# Mutating a minibinder against ThiS

ThiS is a small sulfur carrier protein of thiamine biosynthesis, here from Pseudomonadota. The site addressed by this 90-residue minibinder spans a face of its beta sheet, the neighboring loops and the C-terminal tail.

Target sequence: MPRIAFTTHLEALGPVDPTPYAARTVDELLKAVAADYPRITAYVLDDQRRVRKHIAIFVDDVMQPRETALATLLDDDSEVYVMQALSGG

Starting binder sequence: EPRGEELSKEDLEEYLRIIRKYFPEPEPVEKAIKSIREKVKQYRGNPVKYAHEMRMARNQVYTSLDHLKELPDVDPKDVEKVRKIWKKLN

Predicted structure:
Amino acid sequence: MPRIAFTTHLEALGPVDPTPYAARTVDELLKAVAADYPRITAYVLDDQRRVRKHIAIFVDDVMQPRETALATLLDDDSEVYVMQALSGG
Amino acid sequence: EPRGEELSKEDLEEYLRIIRKYFPEPEPVEKAIKSIREKVKQYRGNPVKYAHEMRMARNQVYTSLDHLKELPDVDPKDVEKVRKIWKKLN
């Protein structure tokens, strides 16, 4: 199963230690996390289900473009990190 | 053997100065990198958690480097300073 972790200051919103969830895409992974952490969807995604400008998503240490991040394919060894990005630039 | 250096106080202050210069809302990134830096110190005795927090530090700085390079009027010296900080964390 892929693993997901959020930066430490987001610990009320999502897991800060790498936590496994069954998912084949980043989108499915976030839905699975949202079952445990219901506030995460509004924090990461806008009301059009687009990744917010202040969010960066890394898969296996590669930063994903915001517009395509949700569609990124995951395998059983994938490591997903959600962290802060600068906004307004 | 070779491993990244921890983010020094001097490099943290330089990094923060640069992101404040170019971005109107740097506070979430400032909070993130400061929190990560404290966790790196906390986990020095735990190789697994230490490696995780060092990876988080590298990736957090990289997000800023990526955004700076996209700015039309960014000073190349500021980009290079952030790149050097990021490289030390590797």

All structures here are predicted, and every outcome is computed from their interfaces rather than measured. Each mutant is made from the running best, initially the starting binder, and is compared with it.

## Arginine 55 to phenylalanine

Arg55, in the binder's third helix, forms salt bridges with target Asp61 and Glu79 and a hydrogen bond to Tyr81. With phenylalanine in its place, the mutant ranks worse. The prediction cannot place it reliably on the target, plausibly because the ring offers none of the polar interactions that help set the starting orientation.

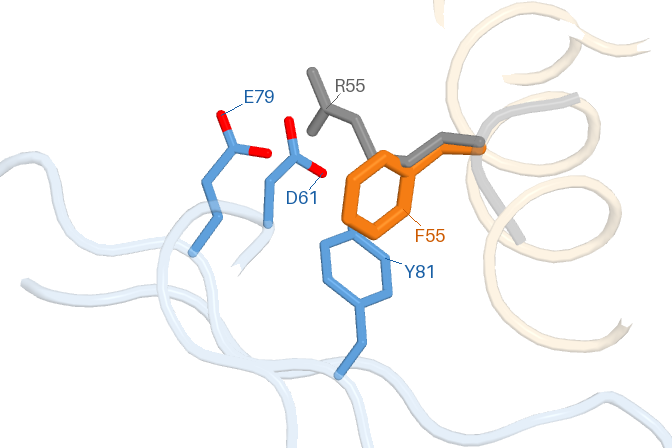
Arginine 55 to phenylalanine, with the old side chain in gray, the new one in orange, and target Asp61, Glu79 and Tyr81 in blue. Throughout, dashed lines are the polar contacts of just the one model drawn; some don't hold up in repeat predictions, and the text doesn't count them.

## Alanine 32 to threonine

Ala32, in the binder's second helix, only grazes target His9 and Gln84. Mutation to threonine leaves the ranking about where it was. Thr32 reaches target Thr7, but that contact apparently adds little, and alanine stays.

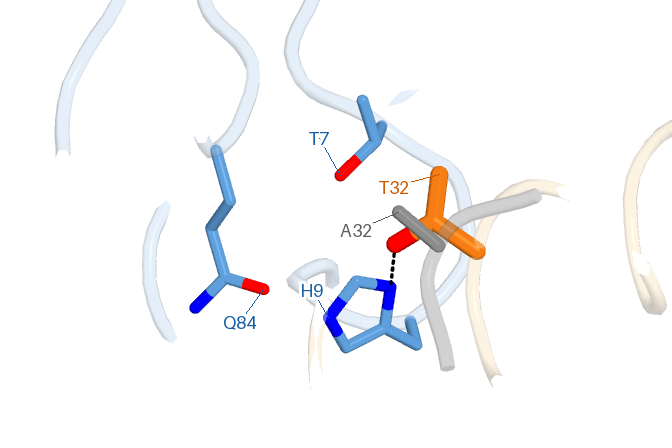
Alanine 32 to threonine, with target Thr7, His9 and Gln84.

## Histidine 67 to glutamate

In the third helix, binder His67 rests against target Leu86 and hydrogen bonds to its backbone. The glutamate mutant comes out roughly level and is not kept. Glu67 contacts target Ala85 and Leu86 and bonds to the backbone of Leu86 and Ser87. Meanwhile binder Pro24 and Thr63 lose touch with target Gly88 and Ala56, respectively, so gains and losses may cancel.

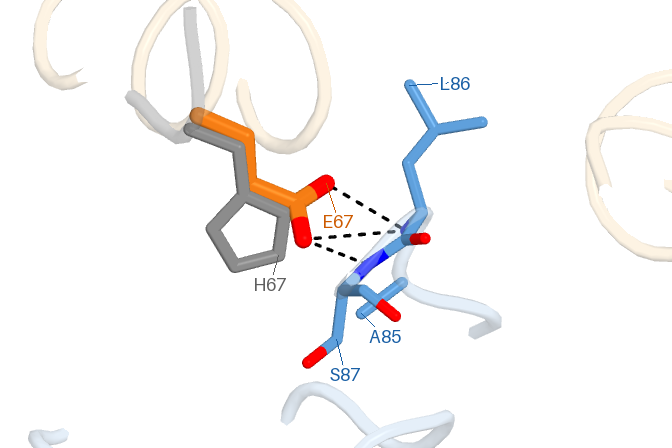
Histidine 67 to glutamate, with target Ala85, Leu86 and Ser87.

## Lysine 31 to glutamate and alanine 32 to glutamate

Both binder residues lightly touch target His9, and Ala32 also brushes target Gln84. When both become glutamate, the mutant falls far behind in the prediction. No dependable pose emerges. Two long, adjacent acidic side chains may be hard to accommodate here, though neither mutation can be blamed individually.

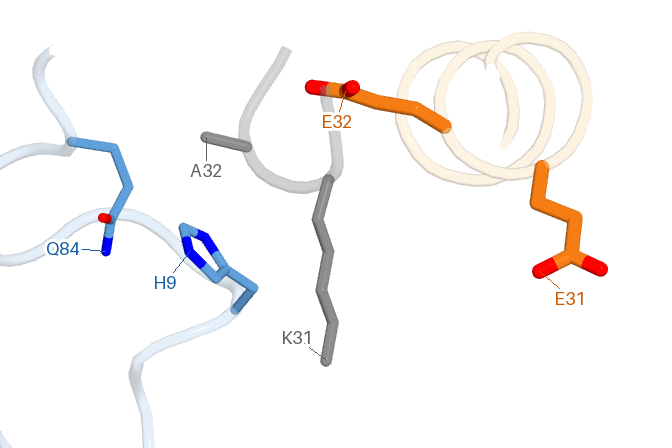
Lysine 31 and alanine 32 to glutamate, overlaid on the earlier design's pose, with target His9 and Gln84.

## Arginine 55 to glutamate

This mutation reverses the charge of the binder residue that pairs with target Asp61 and Glu79. The mutant ranks about the same as the running best. However, it sits differently on the target, and Glu55 has no consistent partner. The tie probably reflects that alternative arrangement and does not show that glutamate suits the acidic patch. Arginine is retained.

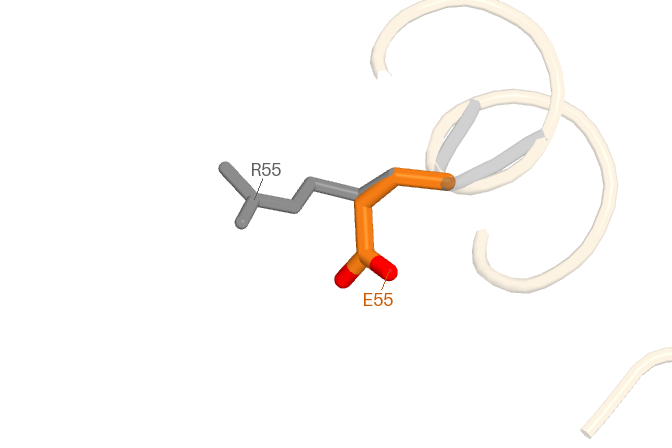
Arginine 55 to glutamate, with the old binder overlaid on the new pose and no target residue near enough to draw.

## Lysine 31 to glutamine

Binder Lys31 makes only glancing contact with target His9. Substituting glutamine produces no appreciable change in rank, so lysine stays. Gln31 is just as peripheral, which may explain the tolerance. Contacts appear elsewhere, including a salt bridge from binder Arg58 to target Asp61, without evident benefit.

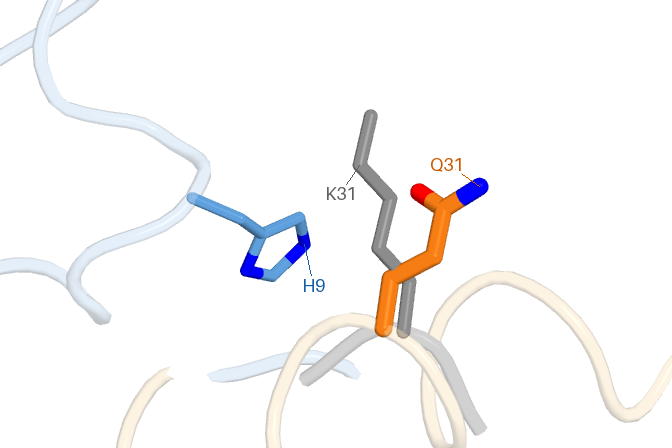
Lysine 31 to glutamine, with target His9.

## Lysine 39 to asparagine

Farther along the second helix, binder Lys39 leans on target Thr8. The asparagine mutant roughly ties with the running best and is set aside. Asn39 keeps the contact and adds a hydrogen bond to the same threonine. Such a bond may gain little when it merely replaces bonds to water.

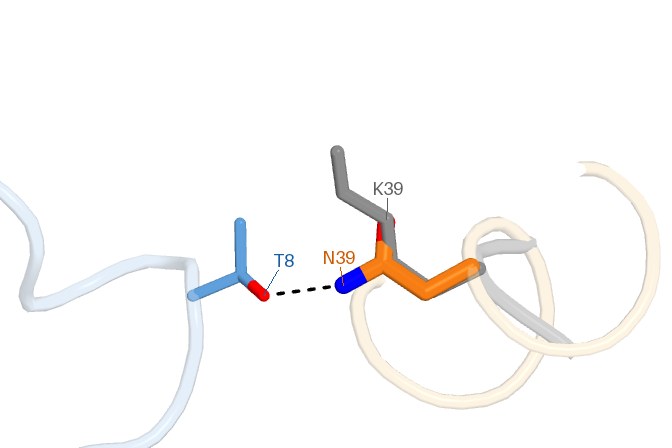
Lysine 39 to asparagine, with target Thr8.

## Arginine 55 to histidine

Here histidine replaces the binder arginine that links target Asp61, Glu79 and Tyr81. The mutant ranks far worse, and its placement is uncertain. Shorter and mostly uncharged, histidine probably cannot reproduce the salt bridges. All three substitutions thus unsettle or change the starting pose, although the contacts do not explain why only glutamate finds a comparable alternative.

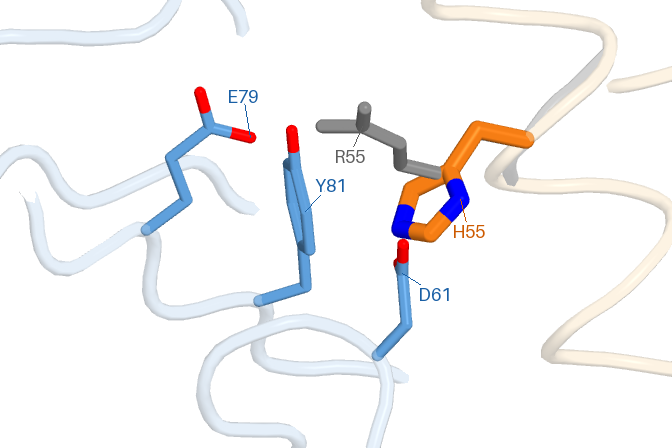
Arginine 55 to histidine, overlaid on the earlier design's pose, with target Asp61, Glu79 and Tyr81.

## Proline 28 to threonine

Binder Pro28, early in the second helix, sits against target Gln84. With threonine there, the design comes out neither clearly ahead nor behind. Thr28 preserves the contact and hydrogen bonds to that glutamine, another polar addition that seems to count for little. The starting binder remains the running best.

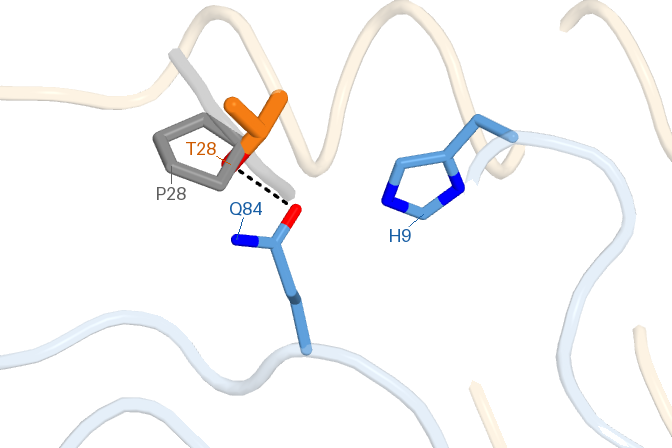
Proline 28 to threonine, with target His9 and Gln84.

## Asparagine 59 to leucine

From the third helix, binder Asn59 touches target Phe58 and Met83 and hydrogen bonds to Asp61. Mutation to leucine puts the design far ahead in the prediction.

Leu59 gives up the hydrogen bond and nestles among target Phe58, Asp61, Tyr81 and Met83. This largely hydrophobic patch probably prefers a nonpolar side chain to an amide, which is costly to strip of water. Elsewhere, binder Arg58 pairs with target Asp61, and binder His52 bonds to the backbone of target Val16. Both contacts also arose in the Gln31 mutant without benefit, which points to the leucine itself. This mutant becomes the running best.

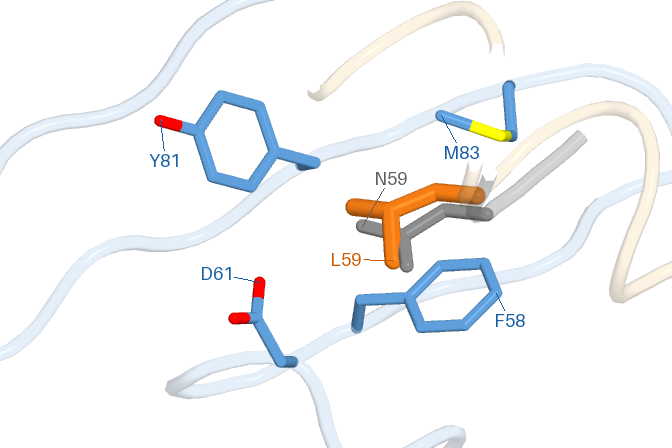
Asparagine 59 to leucine, with target Phe58, Asp61, Tyr81 and Met83.

## Proline 24 to leucine

Pro24, in the loop between the binder's first two helices, lies against target Gly88. The leucine mutant ranks worse than the running best. Leu24 scarcely reaches that glycine, and other binder contacts with target Ala85 and Gly89 disappear. Proline's rigidity may help shape the loop to receive the tail.

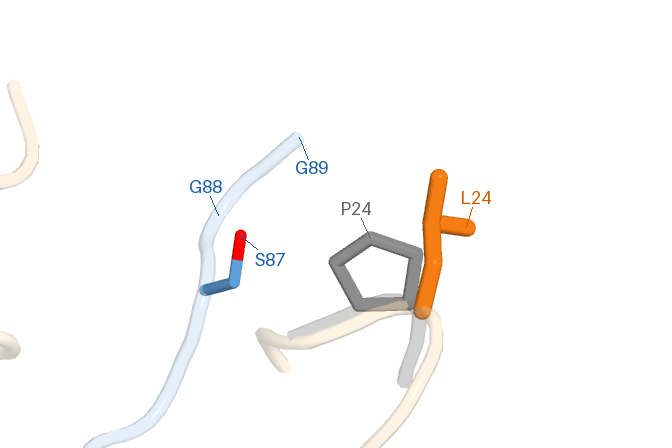
Proline 24 to leucine, with target Ser87, Gly88 and Gly89.

## Tyrosine 62 to valine

Binder Tyr62 extends from the third helix to target Phe58 and Met63. Shortening it to valine leaves the mutant behind in the prediction. Val62 reaches only the phenylalanine, and binder Leu59 and Thr63 both lose contact with target Met83. The small, branched side chain probably covers too little of this hydrophobic surface.

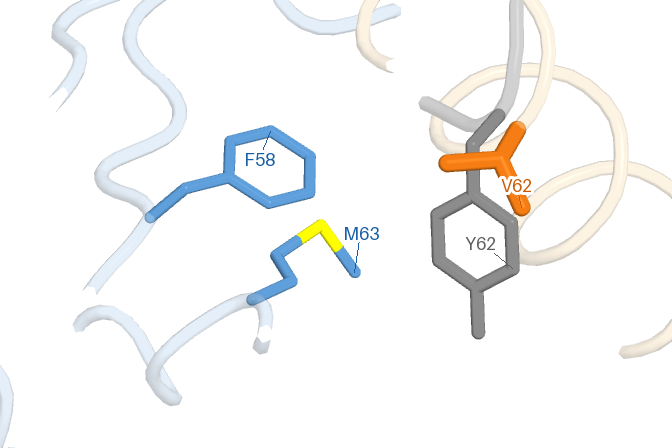
Tyrosine 62 to valine, with target Phe58 and Met63.

## Phenylalanine 23 to tyrosine and glutamate 25 to aspartate

In the binder's loop, Phe23 contacts target Leu86 and Gly89, while Glu25 skims target Ser87. Changing them to tyrosine and aspartate gives a mutant that ranks worse. Tyr23 lies along target Leu86, Ser87 and Gly88, Asp25 finds no lasting contact, and binder Pro24 loses target Gly88. The loop may fit the tail less well, but the effects of the two mutations cannot be separated.

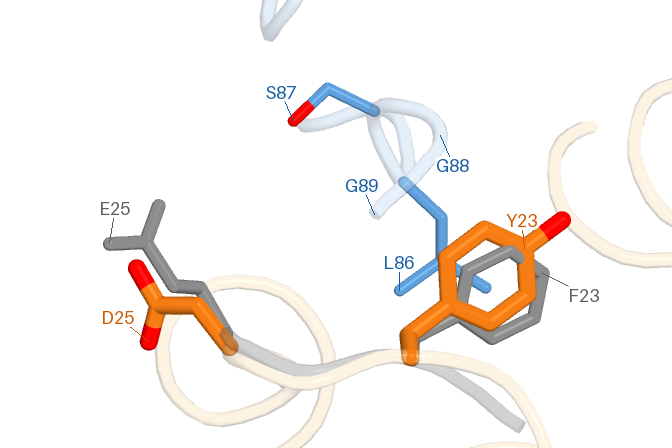
Phenylalanine 23 to tyrosine and glutamate 25 to aspartate, with target Leu86 through Gly89.

## Lysine 31 to arginine and leucine 59 to phenylalanine

In the running best, Lys31 rests on target His9, and Leu59 meets target Phe58, Asp61, Tyr81 and Met83. With arginine and phenylalanine at these positions, the design comes out behind. Phe59 keeps the same partners, whereas Arg31 has no stable contact and binder Pro28 parts from target Gln84. The bulkier ring may fit less comfortably, although the arginine could equally be responsible.

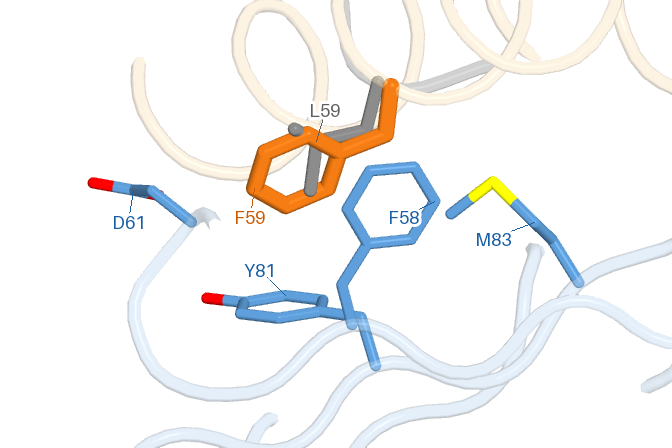
Leucine 59 to phenylalanine, with target Phe58, Asp61, Tyr81 and Met83.

## Glutamate 53 to phenylalanine

Glu53, in the binder's third helix, has no persistent contact with the target. The phenylalanine mutant ranks better. Its ring reaches target Thr8 and Val16, probably extending the nonpolar interface. Binder Ser35 also gains a hydrogen bond to target Thr8, though some packing against target Met83 is lost. Phe53 joins Leu59 in the running best.

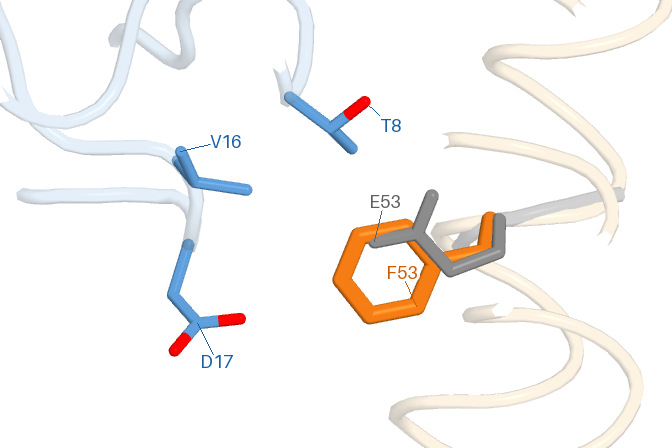
Glutamate 53 to phenylalanine, with target Thr8, Val16 and Asp17.

## Histidine 52 to methionine

Binder His52 now sits against target Pro18 and Tyr81, hydrogen bonding to that tyrosine and to the backbone of target Val16. With methionine, the mutant comes out behind. Met52 preserves the packing but makes neither bond, suggesting that histidine's polar ring matters here.

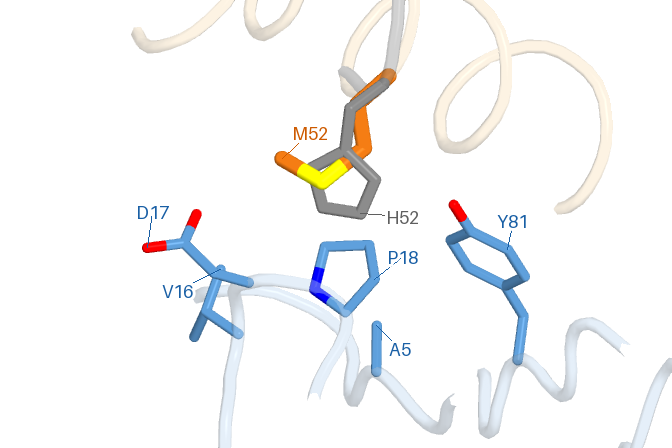
Histidine 52 to methionine, with target Ala5, Val16, Asp17, Pro18 and Tyr81.

## Alanine 32 to aspartate and histidine 67 to serine

In the running best, Ala32 touches target Gln84, while His67 contacts target Ala85 and Leu86 and bonds to the latter's backbone. Introducing aspartate and serine together makes the design rank better, and both are carried forward.

Asp32 hydrogen bonds to target Thr7, Thr8, Gln84 and the backbone of His9. Ser67 keeps the backbone bond to target Leu86, and binder Leu59 regains target Met83. The aspartate's network is a plausible source of the gain, but neither mutation is tested alone. Its shorter side chain may fit where glutamate did not, though that earlier mutant differed at other positions too.

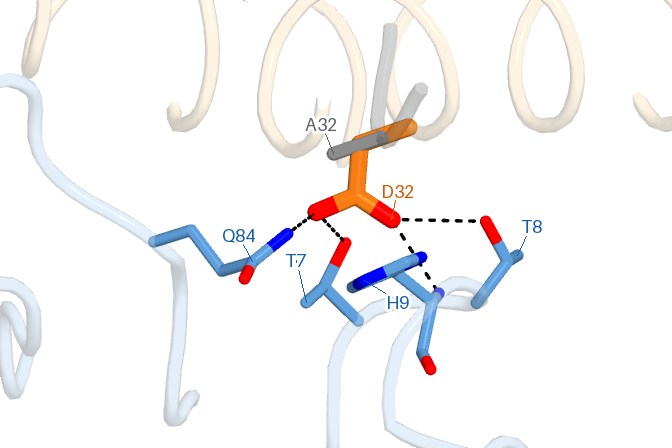
Alanine 32 to aspartate, with target Thr7, Thr8, His9 and Gln84.

## The resulting design

The best design overall combines alanine 32 to aspartate, glutamate 53 to phenylalanine, asparagine 59 to leucine and histidine 67 to serine. It ranks far better than the start, and its interface is predicted with confidence.

Final binder sequence: EPRGEELSKEDLEEYLRIIRKYFPEPEPVEKDIKSIREKVKQYRGNPVKYAHFMRMARLQVYTSLDSLKELPDVDPKDVEKVRKIWKKLN

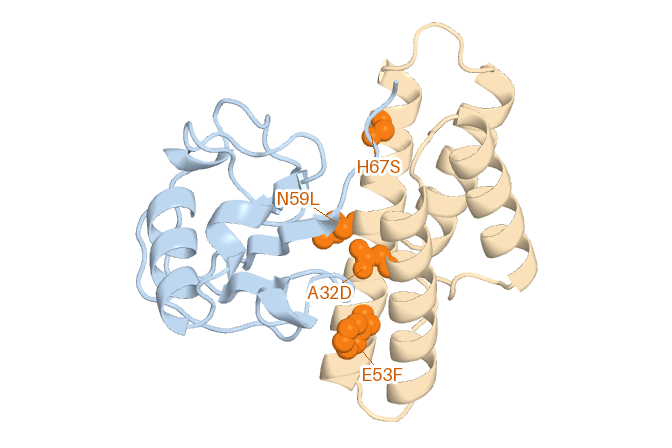
The whole final complex, with the target in pale blue, the binder in pale orange and side chains that differ from the start as orange spheres.

## What ThiS wants from a binder

The predictions favor a hydrophobic center over target Phe58, Met63, Tyr81 and Met83. The binder supplies it with leucine at 59 and a large aromatic side chain at 62, alongside Met56, while phenylalanine at 53 extends the coverage to target Val16.

Around this center, they favor well-matched polar groups. Binder Arg55 pairs with target Asp61 and Glu79, and binder His52 bonds to target Val16 and Tyr81. Aspartate at 32, facing the target's Thr7 to His9 loop, is favored together with serine at 67. Along the target's tail, the preferred binder loop retains Phe23, Pro24 and Glu25.

The predictions argue against replacing binder Arg55 with a ring, shrinking Tyr62 to valine, removing the hydrogen bonds of His52, exchanging Pro24 for leucine or placing glutamates at both 31 and 32. An extra hydrogen bond from position 28 or 39 makes little difference, whereas a well-fitted nonpolar side chain at the center gives the largest predicted gain.